A tryptophan sits on a helix of the target, a metal-binding hydrolase, at a site that runs from this helical surface across several neighbouring loops. The binder is a 94-residue minibinder. All structures and binding effects here are computed, and confirming them would take experiments.

Target sequence: MLQVKIVPVTAFAQNCSLVWDSETKEAVLIDAGGDAAVLKKEVEALGLKVKALWLTHGHLDHAGAVGELAKEWSIPVVGPHKEDQFWLDMIQEVSARYGFPIPQPVKVDQWLEGGEVLKLSEDEFEVRFAPGHTPGHVMFYNKNHGLLWTGDVLFKGSIGRTDFPRGNHDQLIESIQRECFSLPDETQFISGHGPMSTIGYEKQFNPFVAGKAG

Starting binder sequence: MKFRFMILSKELVEKLYERLKKARIKNATVKDNKEAGLLEVIKDGRVILRLNPEGKSISYDKEAADEIVKEFLPEVYERMKRIDEFYRELLGDQ

Here is the predicted structure of the unmutated complex.
């Protein structure tokens, strides 16, 4: 059965997800953004067999432990979209600017485009392309459990910022309408920061995108 | 439009909250939205800036609010200016 544990990491309290099957203990980490020692301890305590590291986008607080963990565990890095390669290429410089520990470089093994189906044991995750916060932003959707990992696309009561390089606000709004608001209202989502919410709630009440569904 | 967001220290967000509450901004209204827990700046019927004391953050429409931020919230303006300059230098002057 699919299990999820949210582990906030870095000074930005980024929601890394540990996602695993309770029977096989096969796991992925979604946005292993930092604090590799904490994440390793959590993985060991749960007895997880981590198969891959999945990335929603290339910002430092989502990718900061990925290089170290991929090397140590000898596992692939999957995602984001290749349009975020420039963010990943700058991760050491940007981390230094924000006073974060200098991360290991990130080498992506499989770029995502949207429309792929990723597997974890018996569970399937549709990759959804949702640019705007970054140009290469993707999301992961598990239909059977009604769960969406939005990264920094959609938050409870807010949306991703669009003022960093190659951010695009109109594109982000269009992505939310196309890739989030097309899902069933009961779909729960885990964002890169802050609490969970549902698609139905945000369609009705989000001050940035509510009432813009076309 | 460029939607800006910044995490603030507790001390800074409280200082800016009190400053904005007392501010007289030309062609804009400051509203204490107690239901949402936000201090809002409204211009032309639209919220262009939100200060969140509990969440210790500020967000705004850069194009609509930049002059207001420069005048009344110079701490935020100067920090964002330095961040913009950092990225411009790192990515080249394009």
């Amino acid at each position: 059965m699919l299990q999820v544990k949210i582990v906030p990491v870095t000074a930005f309290a980024q929601n890394c997800s540990l996602v695993w099957d309770s029977e096989t203990k096969e796991a992925v980490l979604i946005d292993a953004g930092g604090d590799a020692a904490v994440l390793k301890k959590e993985v060991e305590a749960l007895g997880l067999k981590v198969k891959a590291l999945w990335l929603t986008h290339g910002h430092l607080d989502h990718a900061g432990a990925v290089g170290e963990l991929a090397k140590e565990w000898s596992i692939p890095v999957v995602g984001p979209h290749k349009e975020d390669q420039f963010w990943l290429d700058m991760i050491q410089e940007v981390s230094a600017r924000y006073g974060f520990p200098i991360p290991q470089p990130v080498k992506v093994d499989q770029w995502l485009e949207g429309g792929e189906v990723l597997k974890l044991s018996e569970d399937e995750f549709e990759v959804r392309f949702a640019p705007g916060h970054t140009p290469g932003h993707v999301m992961f959707y598990n239909k059977n459990h009604g769960l969406l990992w939005t990264g920094d696309v959609l938050f409870k009561g807010s949306i991703g910022r669009t003022d960093f390089p190659r951010g695009n606000h109109d594109q982000l709004i269009e992505s939310i309408q196309r890739e989030c608001f097309s899902l069933p209202d009961e779909t729960q989502f885990i964002s890169g920061h802050g609490p969970m919410s549902t698609i139905g709630y945000e369609k009705q009440f989000n001050p940035f995108v509510a009432g813009k569904a076309g | 439009m460029k939607f800006r967001f910044m995490i603030l220290s507790k001390e800074l967000v409280e200082k800016l909250y009190e400053r904005l509450k007392k501010a007289r901004i030309k062609n804009a209204t400051v509203k204490d939205n107690k239901e949402a827990g936000l201090l809002e700046v409204i211009k032309d019927g639209r919220v262009i800036l939100r200060l969140n004391p509990e969440g210790k953050s500020i967000s705004y429409d850069k194009e609509a609010a930049d002059e207001i931020v420069k005048e009344f919230l110079p701490e935020v303006y100067e920090r964002m200016k330095r961040i913009d300059e950092f990225y411009r230098e790192l990515l080249g002057d394009q």

In the starting model, the binder's first strand places Phe3, Arg4 and Phe5 along the target loop from Ile159 to Asp163. Binder Arg50, on the fourth strand, rests against target Phe208. The binder's third helix presents Phe86, Tyr87, Leu90 and Leu91 to a patch that includes target Trp87, Met90, Val94, Arg97 and Pro165. Each candidate is compared with the baseline, the best design so far, which is initially this sequence.

When Arg4Tyr is introduced into the baseline, predicted binding to the target is greatly weakened. Binder Arg4 lies against target Asp163 and forms a salt bridge with it, which a neutral tyrosine cannot do. Losing the charge pair is a plausible cause, but the candidate cannot be placed reliably on the target, so its new contacts are unknown.

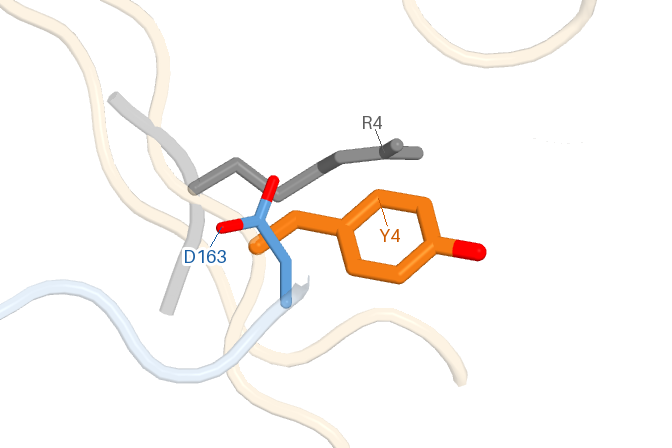
Arg4Tyr beside target Asp163, with the old side chain in gray, the new one in orange and the target in blue. These views use one predicted model apiece and draw its polar contacts as dashes; the description keeps to bonds found in a majority of the models.

The Phe86Leu variant is predicted to lose much of its affinity for the target. On the binder's third helix, phenylalanine covers target Val94 and Arg97, whereas leucine reaches only Arg97. Binder Tyr87 also leaves Val94, and binder Arg4 approaches the like charge of target Arg161. These changes may outweigh the gains, which include a salt bridge from binder Glu89 to target Arg97.

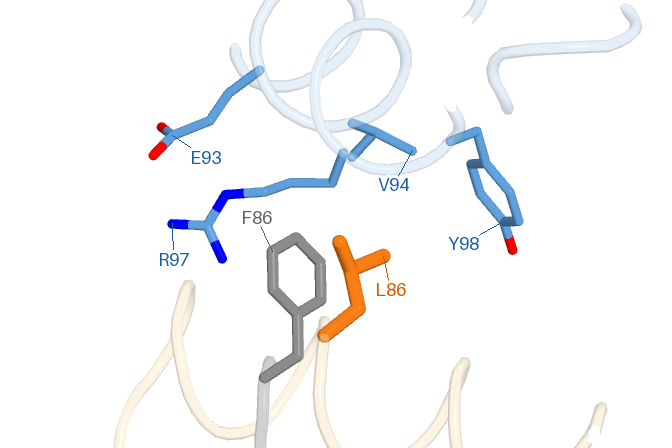
Phe86Leu with target Glu93, Val94, Arg97 and Tyr98.

Predicted affinity for the target after Phe3Val: sharply reduced. Binder Phe3 lies against target Ile159, Gly160, Arg161 and Phe208, while its backbone hydrogen-bonds to Thr162 and Asp163. Valine keeps Ile159 and Phe208, but the hydrogen bonds disappear and the binder shifts. Its short, branched side chain may be unable to fill this space while holding the strand against the loop.

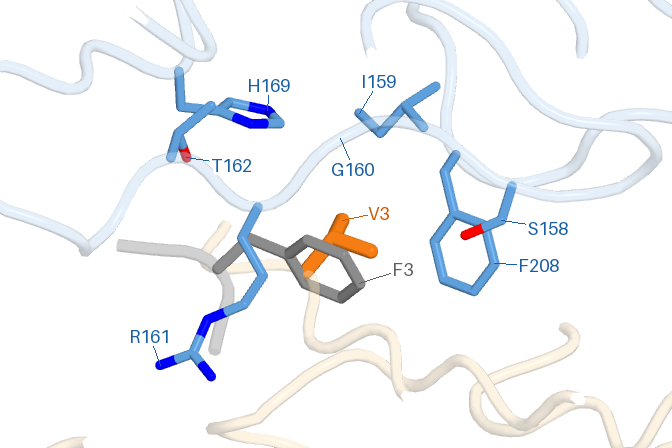
Phe3Val with the target's Ser158 to Thr162 segment, His169 and Phe208.

With Phe3Asn in the baseline, modelled binding is weakened. Asparagine retains the backbone bonding to target Thr162, touches Phe208 and adds a hydrogen bond to the Gly160 backbone. It gives up the packing against target Ile159, however, and the binder again moves. A small polar amide seems a poor replacement for a ring between hydrophobic side chains.

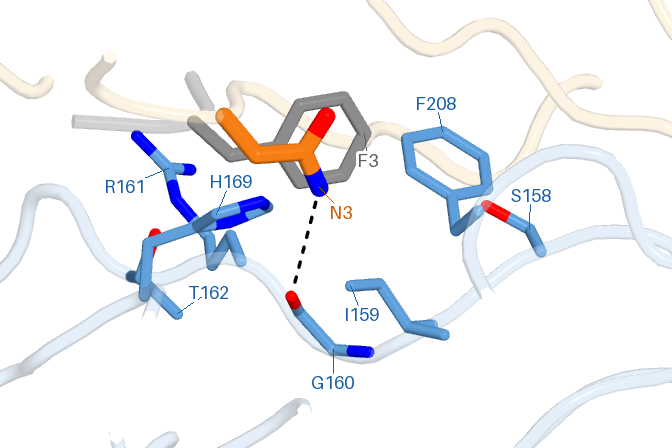
Phe3Asn among target residues including Ile159, Gly160, Thr162 and Phe208.

The Lys2Arg variant is expected to lose a great deal of affinity. Binder Lys2, just before the first strand, touches target Asp163. Arginine preserves both that contact and the positive charge, and adds a hydrogen bond to the Asp163 backbone. The contacts do not explain the loss.

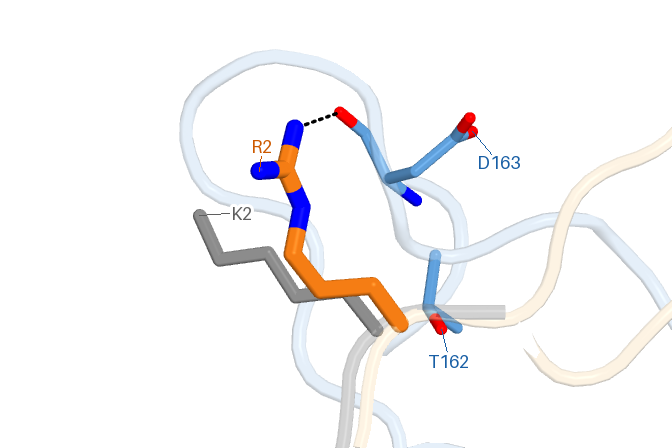
Lys2Arg beside target Thr162 and Asp163.

Computed affinity after Leu91Phe: improved. Leucine on the binder's third helix touches target Met90 and Pro165, and phenylalanine keeps these while extending to target Phe86 and Trp87. The larger ring probably fills this hydrophobic, partly aromatic patch more completely. The first strand also adjusts: binder Phe5 gains target Phe155 and Ser158, while binder Phe3 loses Gly160, Arg161 and its backbone bond to Asp163. Leu91Phe is carried into the baseline.

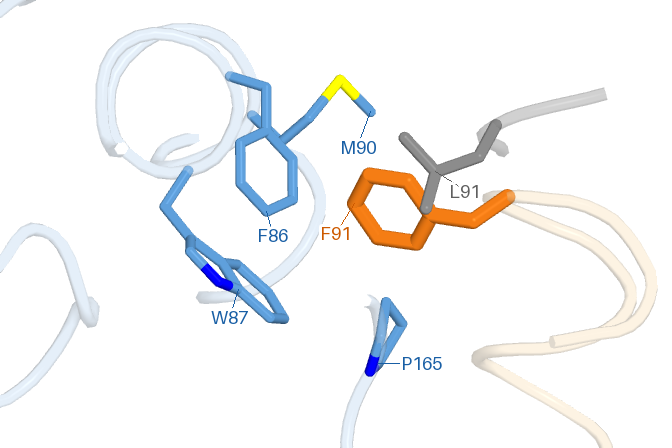
Leu91Phe with target Phe86, Trp87, Met90 and Pro165.

When Phe3Tyr is introduced into this baseline, predicted binding is much weaker. Tyrosine still meets target Phe208 and pairs with the Thr162 backbone, but it exchanges Ile159 for His169. On the fourth strand, binder Val47 comes away from target Pro207 and Phe208. The added hydroxyl may make the side chain too long or too polar to settle where phenylalanine does.

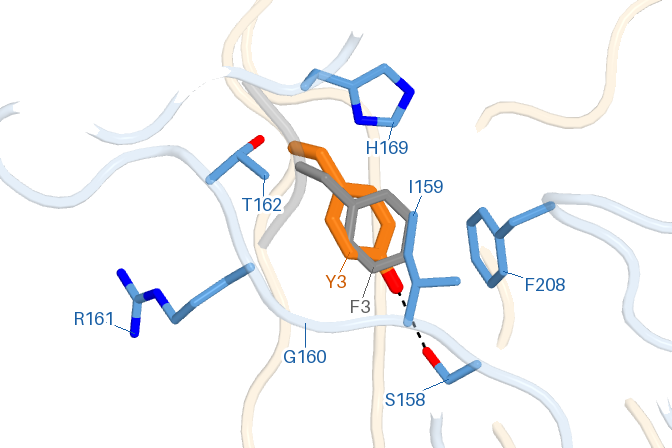
Phe3Tyr among target residues including Ile159, Thr162, His169 and Phe208.

The Phe86Ile variant is predicted to gain affinity. Isoleucine keeps target Arg97 and releases Val94, which binder Leu90 now covers. Binder Tyr87 gains target Tyr98, and binder Glu89 forms a salt bridge with Arg97. Leucine at position 86 has similar direct contacts and the opposite outcome, so the benefit may lie in how neighbouring residues settle. The comparison is imperfect because the leucine candidate lacks Phe91. The baseline becomes Phe86Ile+Leu91Phe.

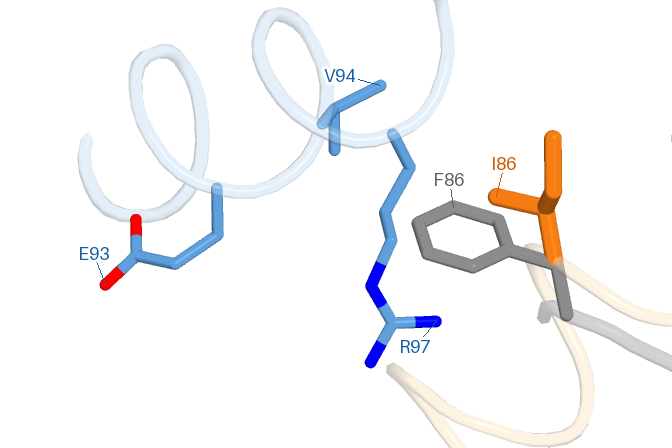
Phe86Ile with target Glu93, Val94 and Arg97.

Modelled affinity after Ile83Tyr: greatly reduced. Binder Ile83, on the third helix, bridges target Tyr98 and Phe164, while tyrosine touches only Tyr98. Binder Arg82 gains a hydrogen bond to the target's Arg97 backbone, but binder Phe5 loses its backbone bond to target Arg161. The bulky ring probably fits poorly where the target's helix and loop meet.

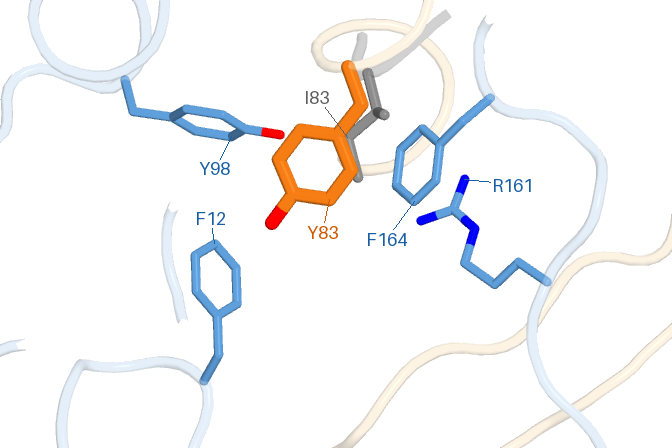
Ile83Tyr with target Phe12, Tyr98, Arg161 and Phe164.

When Arg50Ala is introduced, computed binding is improved. The binder's arginine hydrogen-bonds to the target's Gly157 backbone and lies against Pro207 and Phe208, whereas alanine keeps only Phe208. In exchange, binder Leu38 reaches target Gly157, and binder Glu35 gains a backbone hydrogen bond to Tyr201 and contact with Phe205. Removing the long side chain may let the surrounding surface approach more closely. The baseline becomes Arg50Ala+Phe86Ile+Leu91Phe.

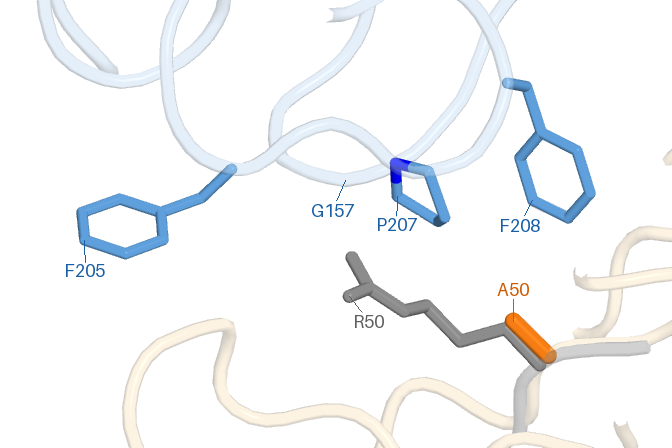
Arg50Ala with target Gly157, Phe205, Pro207 and Phe208.

The Phe3Leu variant is expected to keep about the affinity of the baseline. Leucine reproduces the packing against target Ile159 and Phe208 and the backbone bonding to Thr162, although binder Phe5 slips off target Ser158. Set beside valine, asparagine and tyrosine, it suggests that this position needs a nonpolar side chain of suitable reach, with aromaticity optional. The baseline retains Phe3.

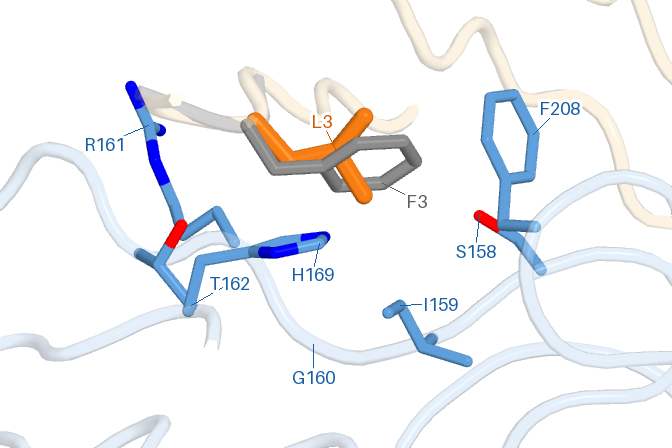
Phe3Leu among target residues including Ser158, Ile159, Thr162 and Phe208.

Predicted affinity after Gln94Asn: essentially unchanged. Neither amide makes a lasting contact with the target from the binder's C-terminus, so shortening the side chain has little apparent consequence. Gln94 stays.

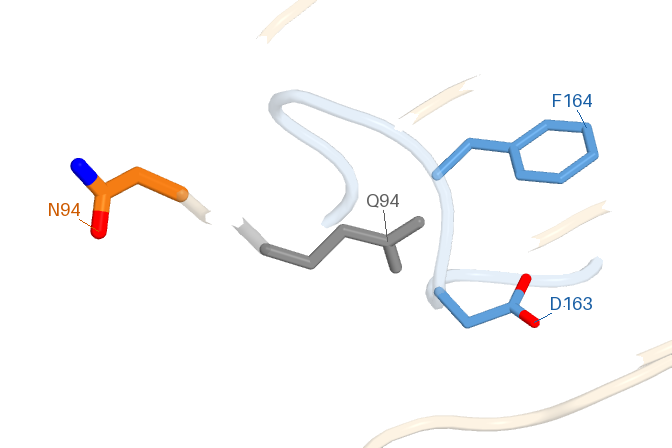
Gln94Asn with target Asp163 and Phe164.

With Glu40Val in the baseline, modelled binding is left much as it is. Glutamate on the binder's third strand only grazes target Pro207, and valine has no persistent contact. The position seems too peripheral for the loss of charge to matter, and the substitution is not kept.

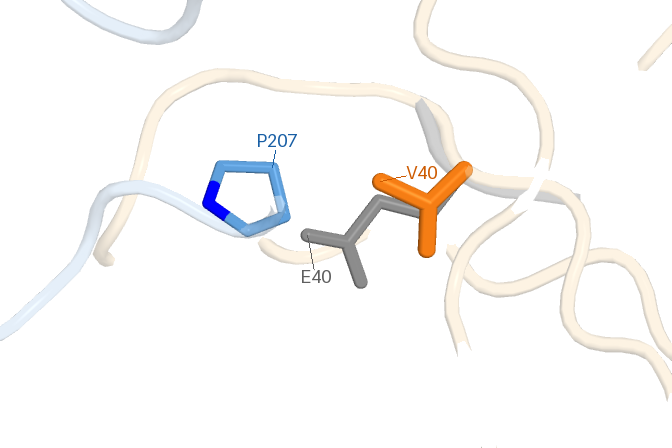
Glu40Val near target Pro207.

The Gln94Ile variant is predicted to roughly match the baseline in affinity. Unlike glutamine, isoleucine settles against target Phe164 and Pro165, and binder Ala36 gains a backbone hydrogen bond to target Tyr201. The added contacts bring no clear benefit, perhaps because holding a mobile chain end in place offsets the packing. Gln94 again stays.

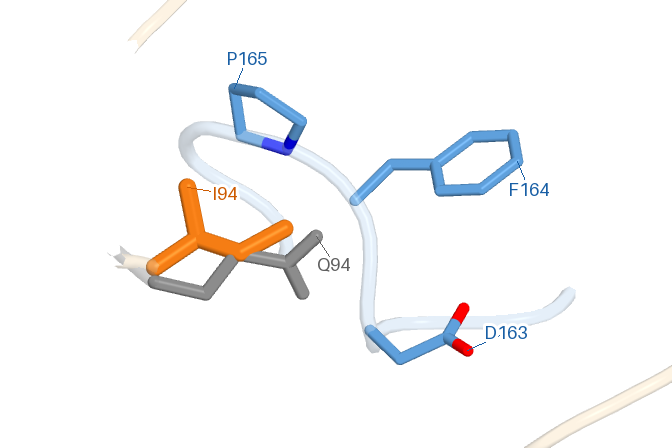
Gln94Ile with target Asp163, Phe164 and Pro165.

Computed affinity after Glu35Lys: about the same. In this binder loop, both residues make a backbone hydrogen bond to target Tyr201 and lean on Phe205. Neither interaction requires a particular charge, which probably explains why the reversal is tolerated. The baseline keeps Glu35.

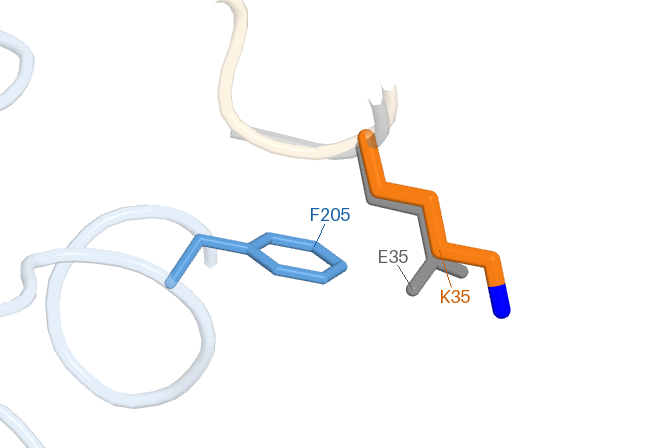
Glu35Lys beside target Phe205.

When Ile83Val is introduced, predicted binding is essentially unchanged. The shorter valine loses target Tyr98 but holds Phe164, the reverse of what tyrosine does here. A compact hydrophobic side chain against Phe164 therefore appears sufficient. Ile83 remains in the baseline.

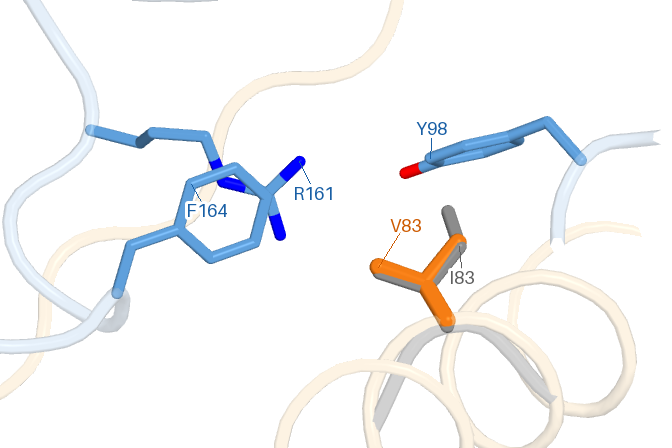
Ile83Val with target Tyr98, Arg161 and Phe164.

The Ala50Phe variant is expected to suffer a large loss of affinity. The ring adds target Pro207 to alanine's contact with Phe208, and binder Phe3 regains target Gly160 and Arg161. However, binder Val47 loses target Pro207, Leu38 loses Gly157, and Phe5 loses His193. As with arginine, bulk at position 50 seems to make its own contacts at the expense of others. Ala50 stays.

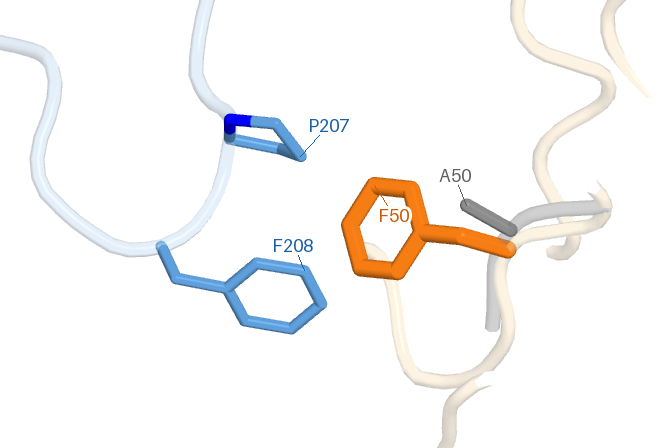
Ala50Phe with target Pro207 and Phe208.

Modelled affinity after Val47Tyr: little changed. Valine on the binder's fourth strand touches target Pro207 and Phe208. Tyrosine keeps only Pro207, while binder Ala36 picks up target Phe205. The loss and gain may balance, and the baseline keeps Val47.

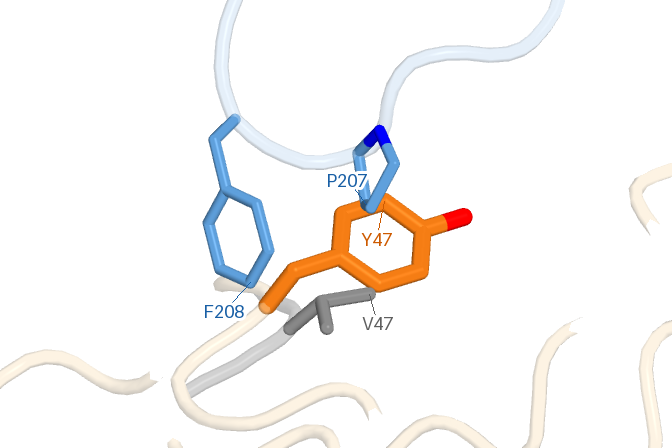
Val47Tyr with target Pro207 and Phe208.

The best design in the series is Arg50Ala+Phe86Ile+Leu91Phe. Its predicted binding is far better than that of the starting design, and its interface is modelled with confidence.

Final binder sequence: MKFRFMILSKELVEKLYERLKKARIKNATVKDNKEAGLLEVIKDGRVILALNPEGKSISYDKEAADEIVKEFLPEVYERMKRIDEIYRELFGDQ

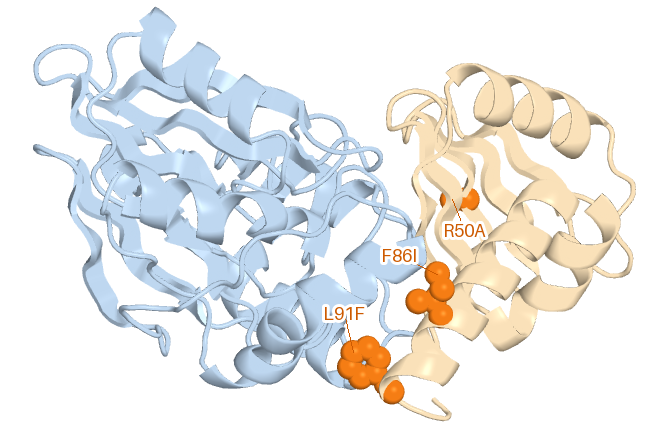
The whole final complex, with the target in pale blue, the binder in pale orange and the side chains of Arg50Ala+Phe86Ile+Leu91Phe as orange spheres.

Along the target's Ile159 to Asp163 loop, the predictions favor a binder strand held by backbone hydrogen bonds. Binder position 3 does best with phenylalanine or leucine against target Ile159 and Phe208, and worse with valine, asparagine or tyrosine. Arginine at position 4 supplies the salt bridge to target Asp163 and is strongly preferred to tyrosine. Lysine at position 2 is preferred to arginine, for reasons that remain unclear. Binder Phe5 spreads over target Phe155, Ser158, Arg161 and His193, though no alternative is tested.

On the binder's third helix, the models favor hydrophobic side chains matched to the available space. These are phenylalanine at 91 for the patch around target Trp87, isoleucine at 86 beside target Arg97, and isoleucine or valine at 83 against target Phe164. Tyrosine at 83 fares badly, as does leucine at 86 in the starting background. Binder Tyr87 and Leu90, which are not varied, complete this face.

Near target Pro207 and Phe208, the predictions favor a small residue at binder position 50, with alanine ahead of both arginine and phenylalanine. The substitutions tried at binder positions 35, 40, 47 and 94 make little difference. Across the site, added bulk is worth avoiding where it appears to displace neighbouring contacts, and is favored where it reaches further hydrophobic surface, as at position 91.